Client: The target is a SAM-dependent methyltransferase, or one domain of it: MEICGSAYERQKVRNENDFYPTPHSIVKLLANYSEWESLYVWEPCAGDFRLVEALQTRDYKVIATDLDQGQDFFDFKEAPCPHLMTNPPFKMIRPFIDHAFAIGVERMVLVCPKRLWACKKGWEQFHRHRPARFINLNWREDYLGKGGSPDRALAISIWESPNASRCQYEVWSKPYE

The starting minibinder is: MARERLVNRAVIVRDEDGKPIATMNAKVPPDQEELTPEQIAEVRKDAEHFGSFFKNVKELTLEPKRRKR

Folding the sequences together gives this model.
Amino acid sequence: MEICGSAYERQKVRNENDFYPTPHSIVKLLANYSEWESLYVWEPCAGDFRLVEALQTRDYKVIATDLDQGQDFFDFKEAPCPHLMTNPPFKMIRPFIDHAFAIGVERMVLVCPKRLWACKKGWEQFHRHRPARFINLNWREDYLGKGGSPDRALAISIWESPNASRCQYEVWSKPYE
Amino acid sequence: MARERLVNRAVIVRDEDGKPIATMNAKVPPDQEELTPEQIAEVRKDAEHFGSFFKNVKELTLEPKRRKR
């Protein structure tokens, strides 16, 4: 099944994402995750390349692909490298996680909703692909003009293997405000 | 200091038909227009260490400098 292949959903995301990019505070936080410097990392949802450029300033070796450039993440049969870092479309995040591990991703960092695990599908997925860390971000600065929304309450999920034996819960404050 | 100044440039990964299939990066001298064979070998060697994606890669080229639209 081609979940990311809906023309309507892709078109809608494109039209909206031109005005809702990954917040710079999140991009900076991800790029400061220095545990993977000098390793290859795959960014399969490169978008406007904002995260790619931030990682490159820190000497990451980046493989960037994007649906807009003809490379649908869900069409990959093997991951181009075992490390993945991205802000995926949240509507597709559960099949994204499953597909990533099915094609050989071993370590992954995702921007995700805070409530990713707080439902039946989340509970089931947490048991088959438990992250090693789940990091609740305690700020909401990029909601100007729209107000607070659960979809804008962000967290970071970090995997060091496809299914960790335990998950460390953390809360981070916004660095220097 | 004896070393050249390097800048990050996009490296286009292409299949056997010349189709771009991914973008990577390399640090190269600012005036360089094409990757050298040594640079190509270095990028390919690193990538092949971690995955099979590059087994089907035919060509690595520097992205041309973009004209401001």

Where do they meet?

Consultant: The binder's second strand pairs with the target strand running from Lys61 to Ala64. Binder Met24 and a cluster of phenylalanines cover a hydrophobic patch formed by target Tyr40, Ile63, Phe76 and Pro80, while binder Lys27 and Asp46 form salt bridges with target Asp59 and Lys61. Every structure and outcome here comes from a prediction model, and nothing is measured in a lab.

Client: Round 1 is I21V. Binder Ile21, in the second strand, rests against target Gln71. What happens?

Consultant: Predicted binding is essentially unchanged, so the starting design remains the incumbent, the best so far. Valine only grazes target Thr65 and Gln71, suggesting that isoleucine's extra methyl group contributes little.

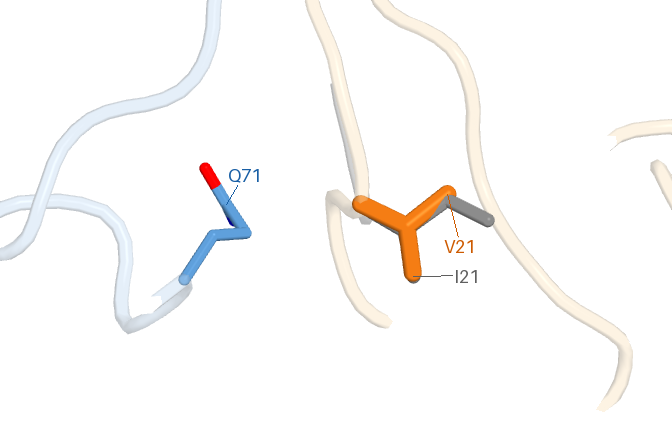
I21V beside target Gln71, with the old side chain gray, the new one orange and target residues blue. Only one of the repeated predictions is pictured each time, with dashes for its possible hydrogen bonds; some don't hold up in repeat predictions, and the text doesn't count them.

Client: Round 2 combines P20S and A22L. Binder Pro20, in a loop, has no lasting contact, and Ala22, in the second strand, brushes target Ile63, Ala64 and Thr65.

Consultant: This variant is less likely to bind, by the model, and is dropped. It cannot be placed reliably on the target. Leucine may crowd the strand pairing, but serine could also be responsible.

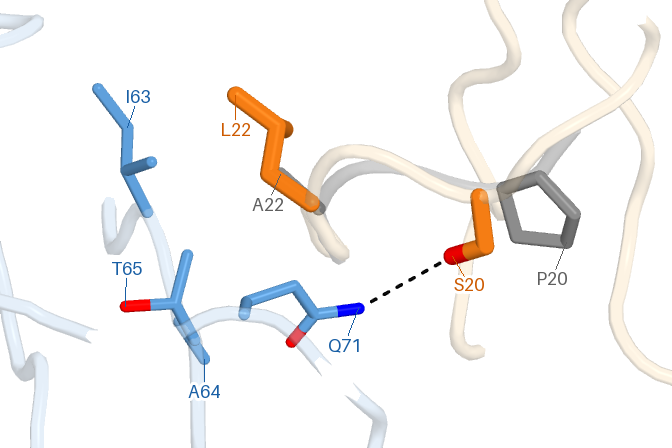
A22L and P20S near target Ile63, Ala64, Thr65 and Gln71.

Client: Round 3 is A22I alone, replacing that same lightly touching alanine.

Consultant: It is predicted to impair binding, again leaving no dependable docking position. Isoleucine normally suits a strand, so the likely trouble is bulk where the chains approach closely. Ala22 stays.

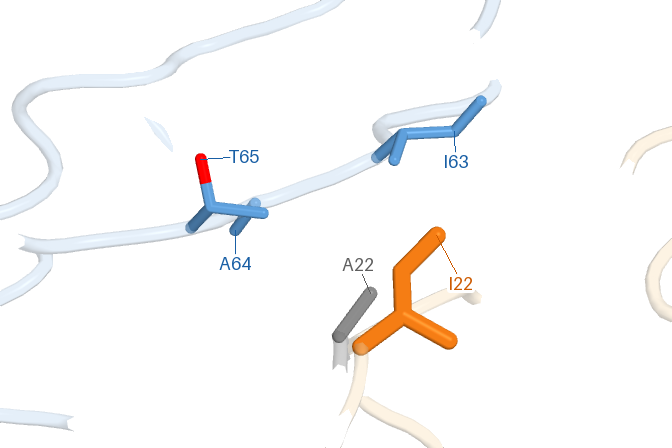
A22I beside target Ile63, Ala64 and Thr65.

Client: Round 4 makes T23I and M24S in the second strand. Binder Thr23 hydrogen-bonds backbone to backbone with target Ala64, and Met24 lies against target Tyr40 and Ile63.

Consultant: The variant is predicted to bind more weakly and is set aside. Its placement is uncertain. Serine would leave the hydrophobic patch less covered, and isoleucine lacks threonine's hydroxyl, but the effects cannot be separated.

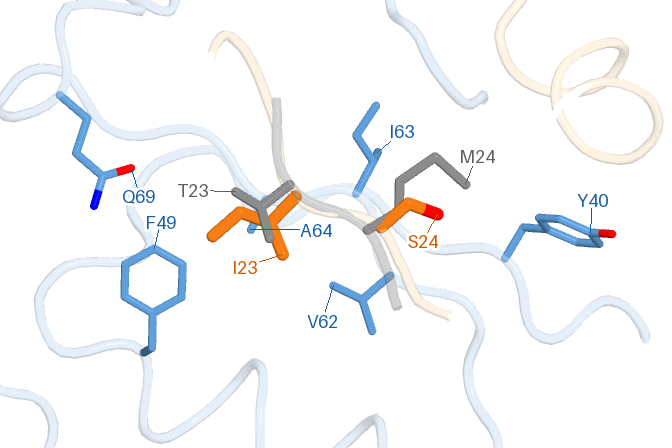
T23I and M24S among target Tyr40, Phe49, Val62, Ile63, Ala64 and Gln69.

Client: Round 5 brings A22Y, T23V and D46Q. Besides those strand positions by target Ala64, it changes the binder's helical Asp46, which touches target Tyr40 and pairs with Lys61.

Consultant: Together they are predicted to impair binding, so the incumbent stands. No convincing arrangement emerges. Tyrosine adds bulk at 22, valine removes a hydroxyl, and glutamine cannot form a salt bridge; any of these could matter.

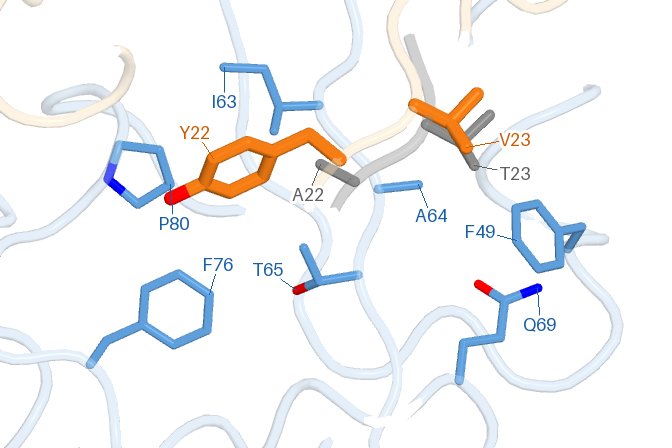
T23V and A22Y, overlaid on the earlier design's pose, with target Phe49, Ile63, Ala64, Thr65, Gln69, Phe76 and Pro80.

Client: Round 6 is P20V with K65P. Neither binder loop residue has a persistent contact with the target.

Consultant: This design is predicted to bind more tightly and becomes the incumbent. Val20's backbone hydrogen-bonds to target Gln71, while Pro65 stays clear. Binder Ala22 now presses against target Ile63 and Thr23 against Phe49, though some contacts of binder Asn8, Met24 and Asn25 disappear. Replacing Pro20 frees a backbone NH and may let the loop settle, but neither substitution can claim the gain alone.

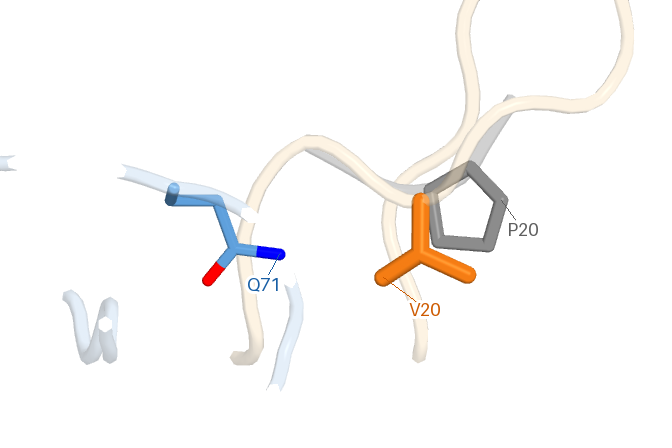
P20V beside target Gln71.

Client: Round 7 pairs R14Y with F53L. Binder Arg14, in the first strand, makes no regular contact; Phe53, in a loop, touches target Ile63, Phe76 and Pro80.

Consultant: By the model, this variant is less likely to bind, and it is discarded. Tyr14 also stays off the target. Leu53 keeps Phe76 and Pro80 but loses Ile63, perhaps because it is smaller. A new salt bridge from binder Arg66 to target Glu53 apparently does not compensate.

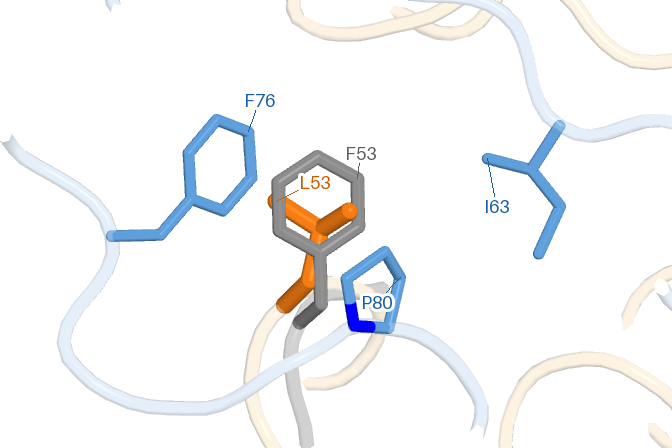
F53L with target Ile63, Phe76 and Pro80.

Client: Round 8 has N8V and S52T. Binder Asn8, in the first strand, skims target Gln56 and Thr57; the loop residue Ser52 hydrogen-bonds to target Glu78.

Consultant: The pair is predicted to impair binding and is not kept. Val8 leans on Gln56, and Thr52 keeps the hydrogen bond while fitting closer to Glu78, though binder Ala22 slips off target Ile63. These contacts do not clearly explain the decline.

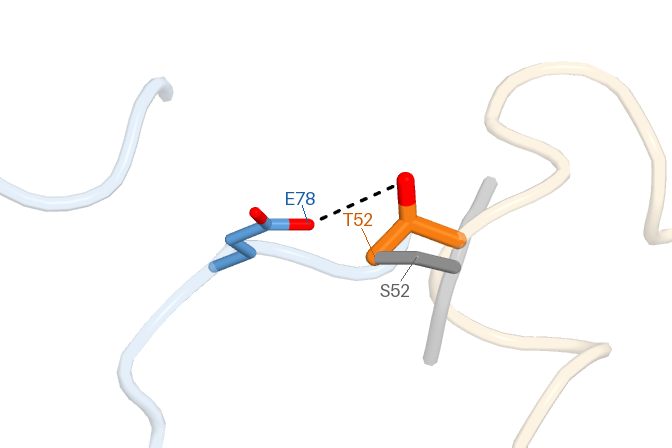
S52T beside target Glu78.

Client: Round 9 is F53L by itself, removing the ring that meets target Ile63, Phe76 and Pro80.

Consultant: It is predicted to bind more weakly, so Phe53 stays. Leucine again misses Ile63, and binder Ala22 loses that contact too. This substitution is enough to hurt without R14Y, suggesting that the broad aromatic ring fills the patch better.

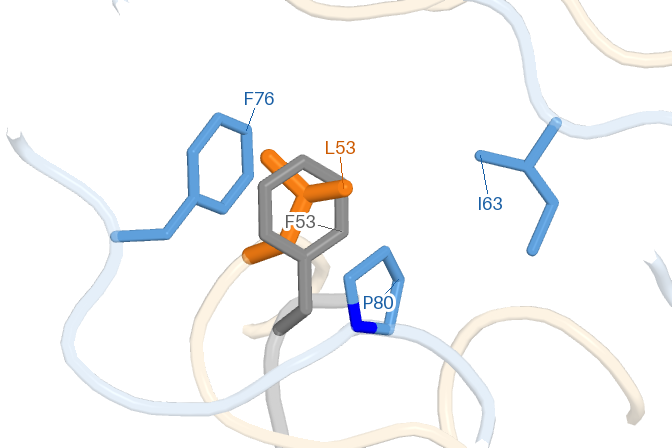
F53L against target Ile63, Phe76 and Pro80.

Client: Round 10 is H49I. Binder His49, in the helix, lies against target Tyr40 and hydrogen-bonds to it.

Consultant: The variant is less likely to bind, by the model, and is rejected. Ile49 does not hold on to the target, and binder Ala22 and Phe50 both leave target Ile63. Isoleucine cannot replace histidine's polar ring, which plausibly matters in this incumbent.

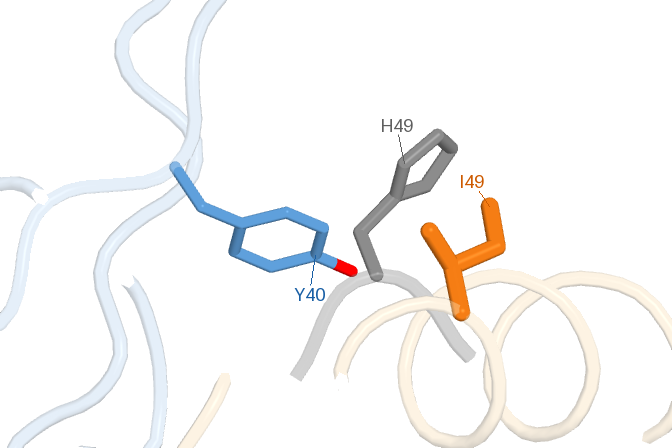
H49I beside target Tyr40.

Client: Round 11 puts H49V at the same Tyr40-contacting position.

Consultant: This too is predicted to impair binding, and His49 remains. Valine likewise loses target Tyr40, even though binder Met24 regains it. Both replacements lack a hydrogen-bonding side chain, and both are beta-branched, which helices tend to disfavor.

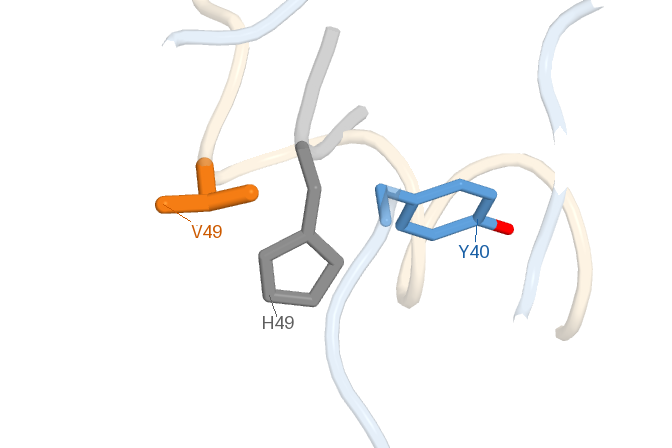
H49V beside target Tyr40.

Client: Round 12 combines A10S, A22G and F50H. Binder Ala10, in the first strand, has no stable contact; Ala22 touches target Ile63; and the helical Phe50 sits against target Tyr40, Ile63, Pro80 and Cys81.

Consultant: The design is more likely to bind, by the model, and takes over as incumbent. Ser10 hydrogen-bonds to target Gln56, which binder Asn8 also engages. Gly22 only brushes the target. His50 keeps a ring against Tyr40 and Ile63 and adds a hydrogen bond to the backbone of Pro80, while binder Asp46 loses its salt bridge to Lys61. The new hydrogen bonds may outweigh that loss, but no substitution is isolated.

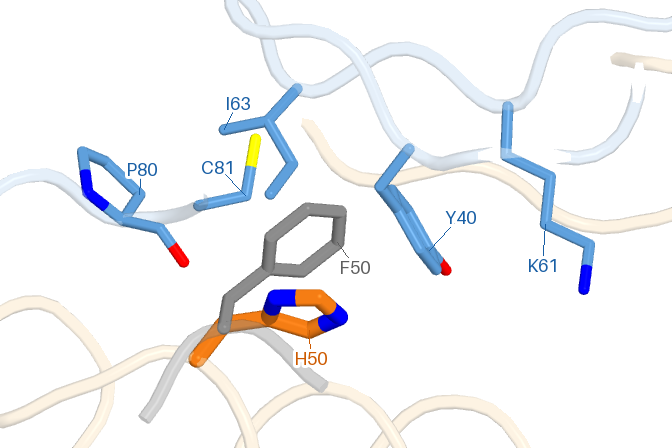
F50H among target Tyr40, Lys61, Ile63, Pro80 and Cys81.

Client: Round 13 makes T23V, D46Y and F54L. Binder Thr23 touches target Phe49 and pairs with Ala64, Asp46 hydrogen-bonds to target Tyr40, and the loop residue Phe54 covers target Ile63.

Consultant: This variant is predicted to bind much more weakly and is abandoned. The model finds no trustworthy placement. It loses a hydroxyl at the strand pairing, gains bulk beside Tyr40 and has a smaller side chain over Ile63, so the blame cannot be assigned.

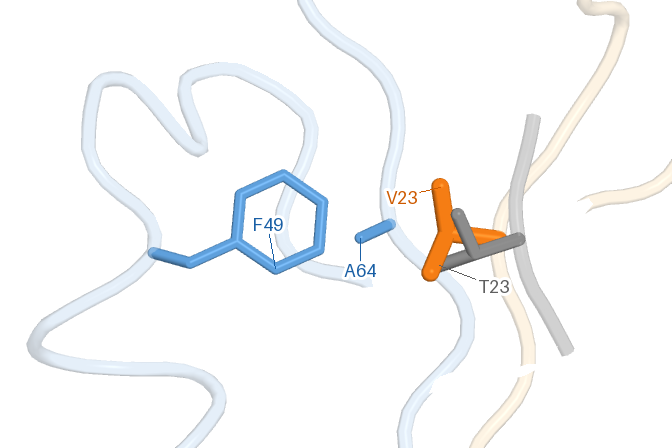
T23V, overlaid on the earlier design's pose, with target Phe49 and Ala64.

Client: Round 14 is R9K. Binder Arg9, in the first strand, just reaches target Gln56.

Consultant: Predicted binding holds about level, and the incumbent is retained. Lysine keeps the positive charge and the same faint contact, so the swap probably matters little. A side-chain hydrogen bond from binder Thr23 to target Ala64 appears without evident benefit.

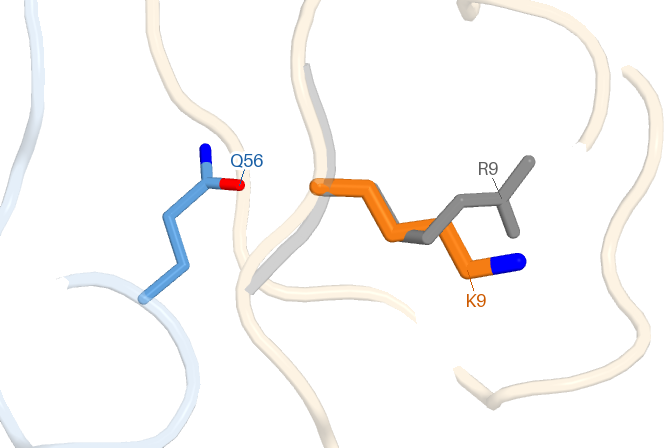
R9K beside target Gln56.

Client: Round 15 revisits I21V, with binder Ile21 now only grazing target Thr65 and Gln71.

Consultant: The variant is about as likely to bind as the incumbent, by the model, and Ile21 stays. Valine grazes the same residues, which again suggests a peripheral side chain.

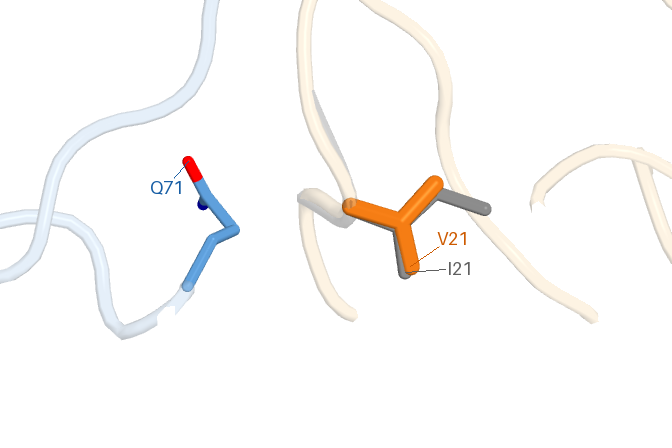
I21V near target Gln71.

Client: Round 16 is E63K. Binder Glu63, in the loop near the chain's end, lightly touches target Phe49.

Consultant: It is predicted to improve binding, giving a new incumbent. Lys63 lies against Phe49, and binder Thr23 adds a hydrogen bond to the backbone of target Ala64. Binder Arg66 forms a salt bridge with target Asp48, though it also approaches the like-charged Arg50. Lysine's long hydrocarbon stem probably suits the aromatic ring, and reversing the charge may help the tail settle near Asp48.

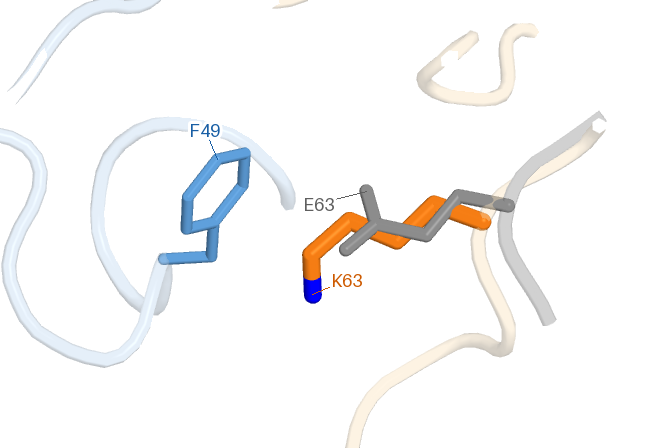
E63K beside target Phe49.

Client: Round 17 is V20I with H49Q. Binder Val20 bonds through its backbone to target Gln71, and His49 by now has no sustained contact.

Consultant: Predicted binding shows no clear change, so neither is adopted. Ile20 keeps the backbone hydrogen bond, Gln49 stays off the target, and binder Asn8 loses a hydrogen bond to target Asp59. Position 49 may matter less without its Tyr40 contact, or polar, helix-friendly glutamine may suit it better than the branched residues did.

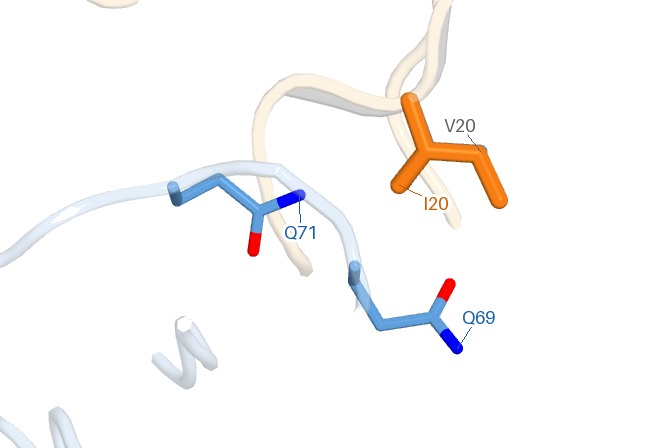
V20I near target Gln69 and Gln71.

Client: Which design comes out best?

Consultant: The one from round 16, carrying A10S, P20V, A22G, F50H, E63K and K65P. It is predicted to bind far more tightly than the start, with a confidently modelled interface. Its sequence is: MARERLVNRSVIVRDEDGKVIGTMNAKVPPDQEELTPEQIAEVRKDAEHHGSFFKNVKELTLKPPRRKR

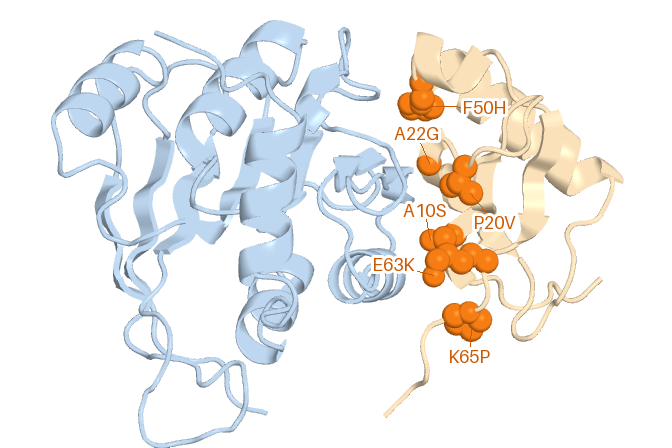
The final complex, with the target pale blue, the binder pale orange and side chains that differ from the start as orange spheres.

Client: What does this target want from a binder?

Consultant: The predictions favor a closely paired strand, with binder Thr23 and Asn25 hydrogen-bonding to the backbone of target Ala64 and Val62, and glycine or alanine at 22. Beside it, binder Met24, His50, Phe53 and Phe54 cover the target's Tyr40, Ile63, Phe76 and Pro80 patch, with an aromatic ring preferred at 53.

Around that core, they favor polar partners: binder Asn8 and Ser10 for target Gln56, Lys27 for Asp59, Asp46 for Tyr40, and a non-proline backbone at 20 for Gln71. In the tail, Lys63 suits target Phe49 and Arg66 meets Asp48. Binder positions 9 and 21 tolerate conservative substitutions.

They disfavor bulk at 22, leucine at 53, and isoleucine or valine at 49, at least while His49 engages Tyr40. Replacing Thr23, Met24, Asp46 or Phe54 also looks risky, although those changes appear only in combinations.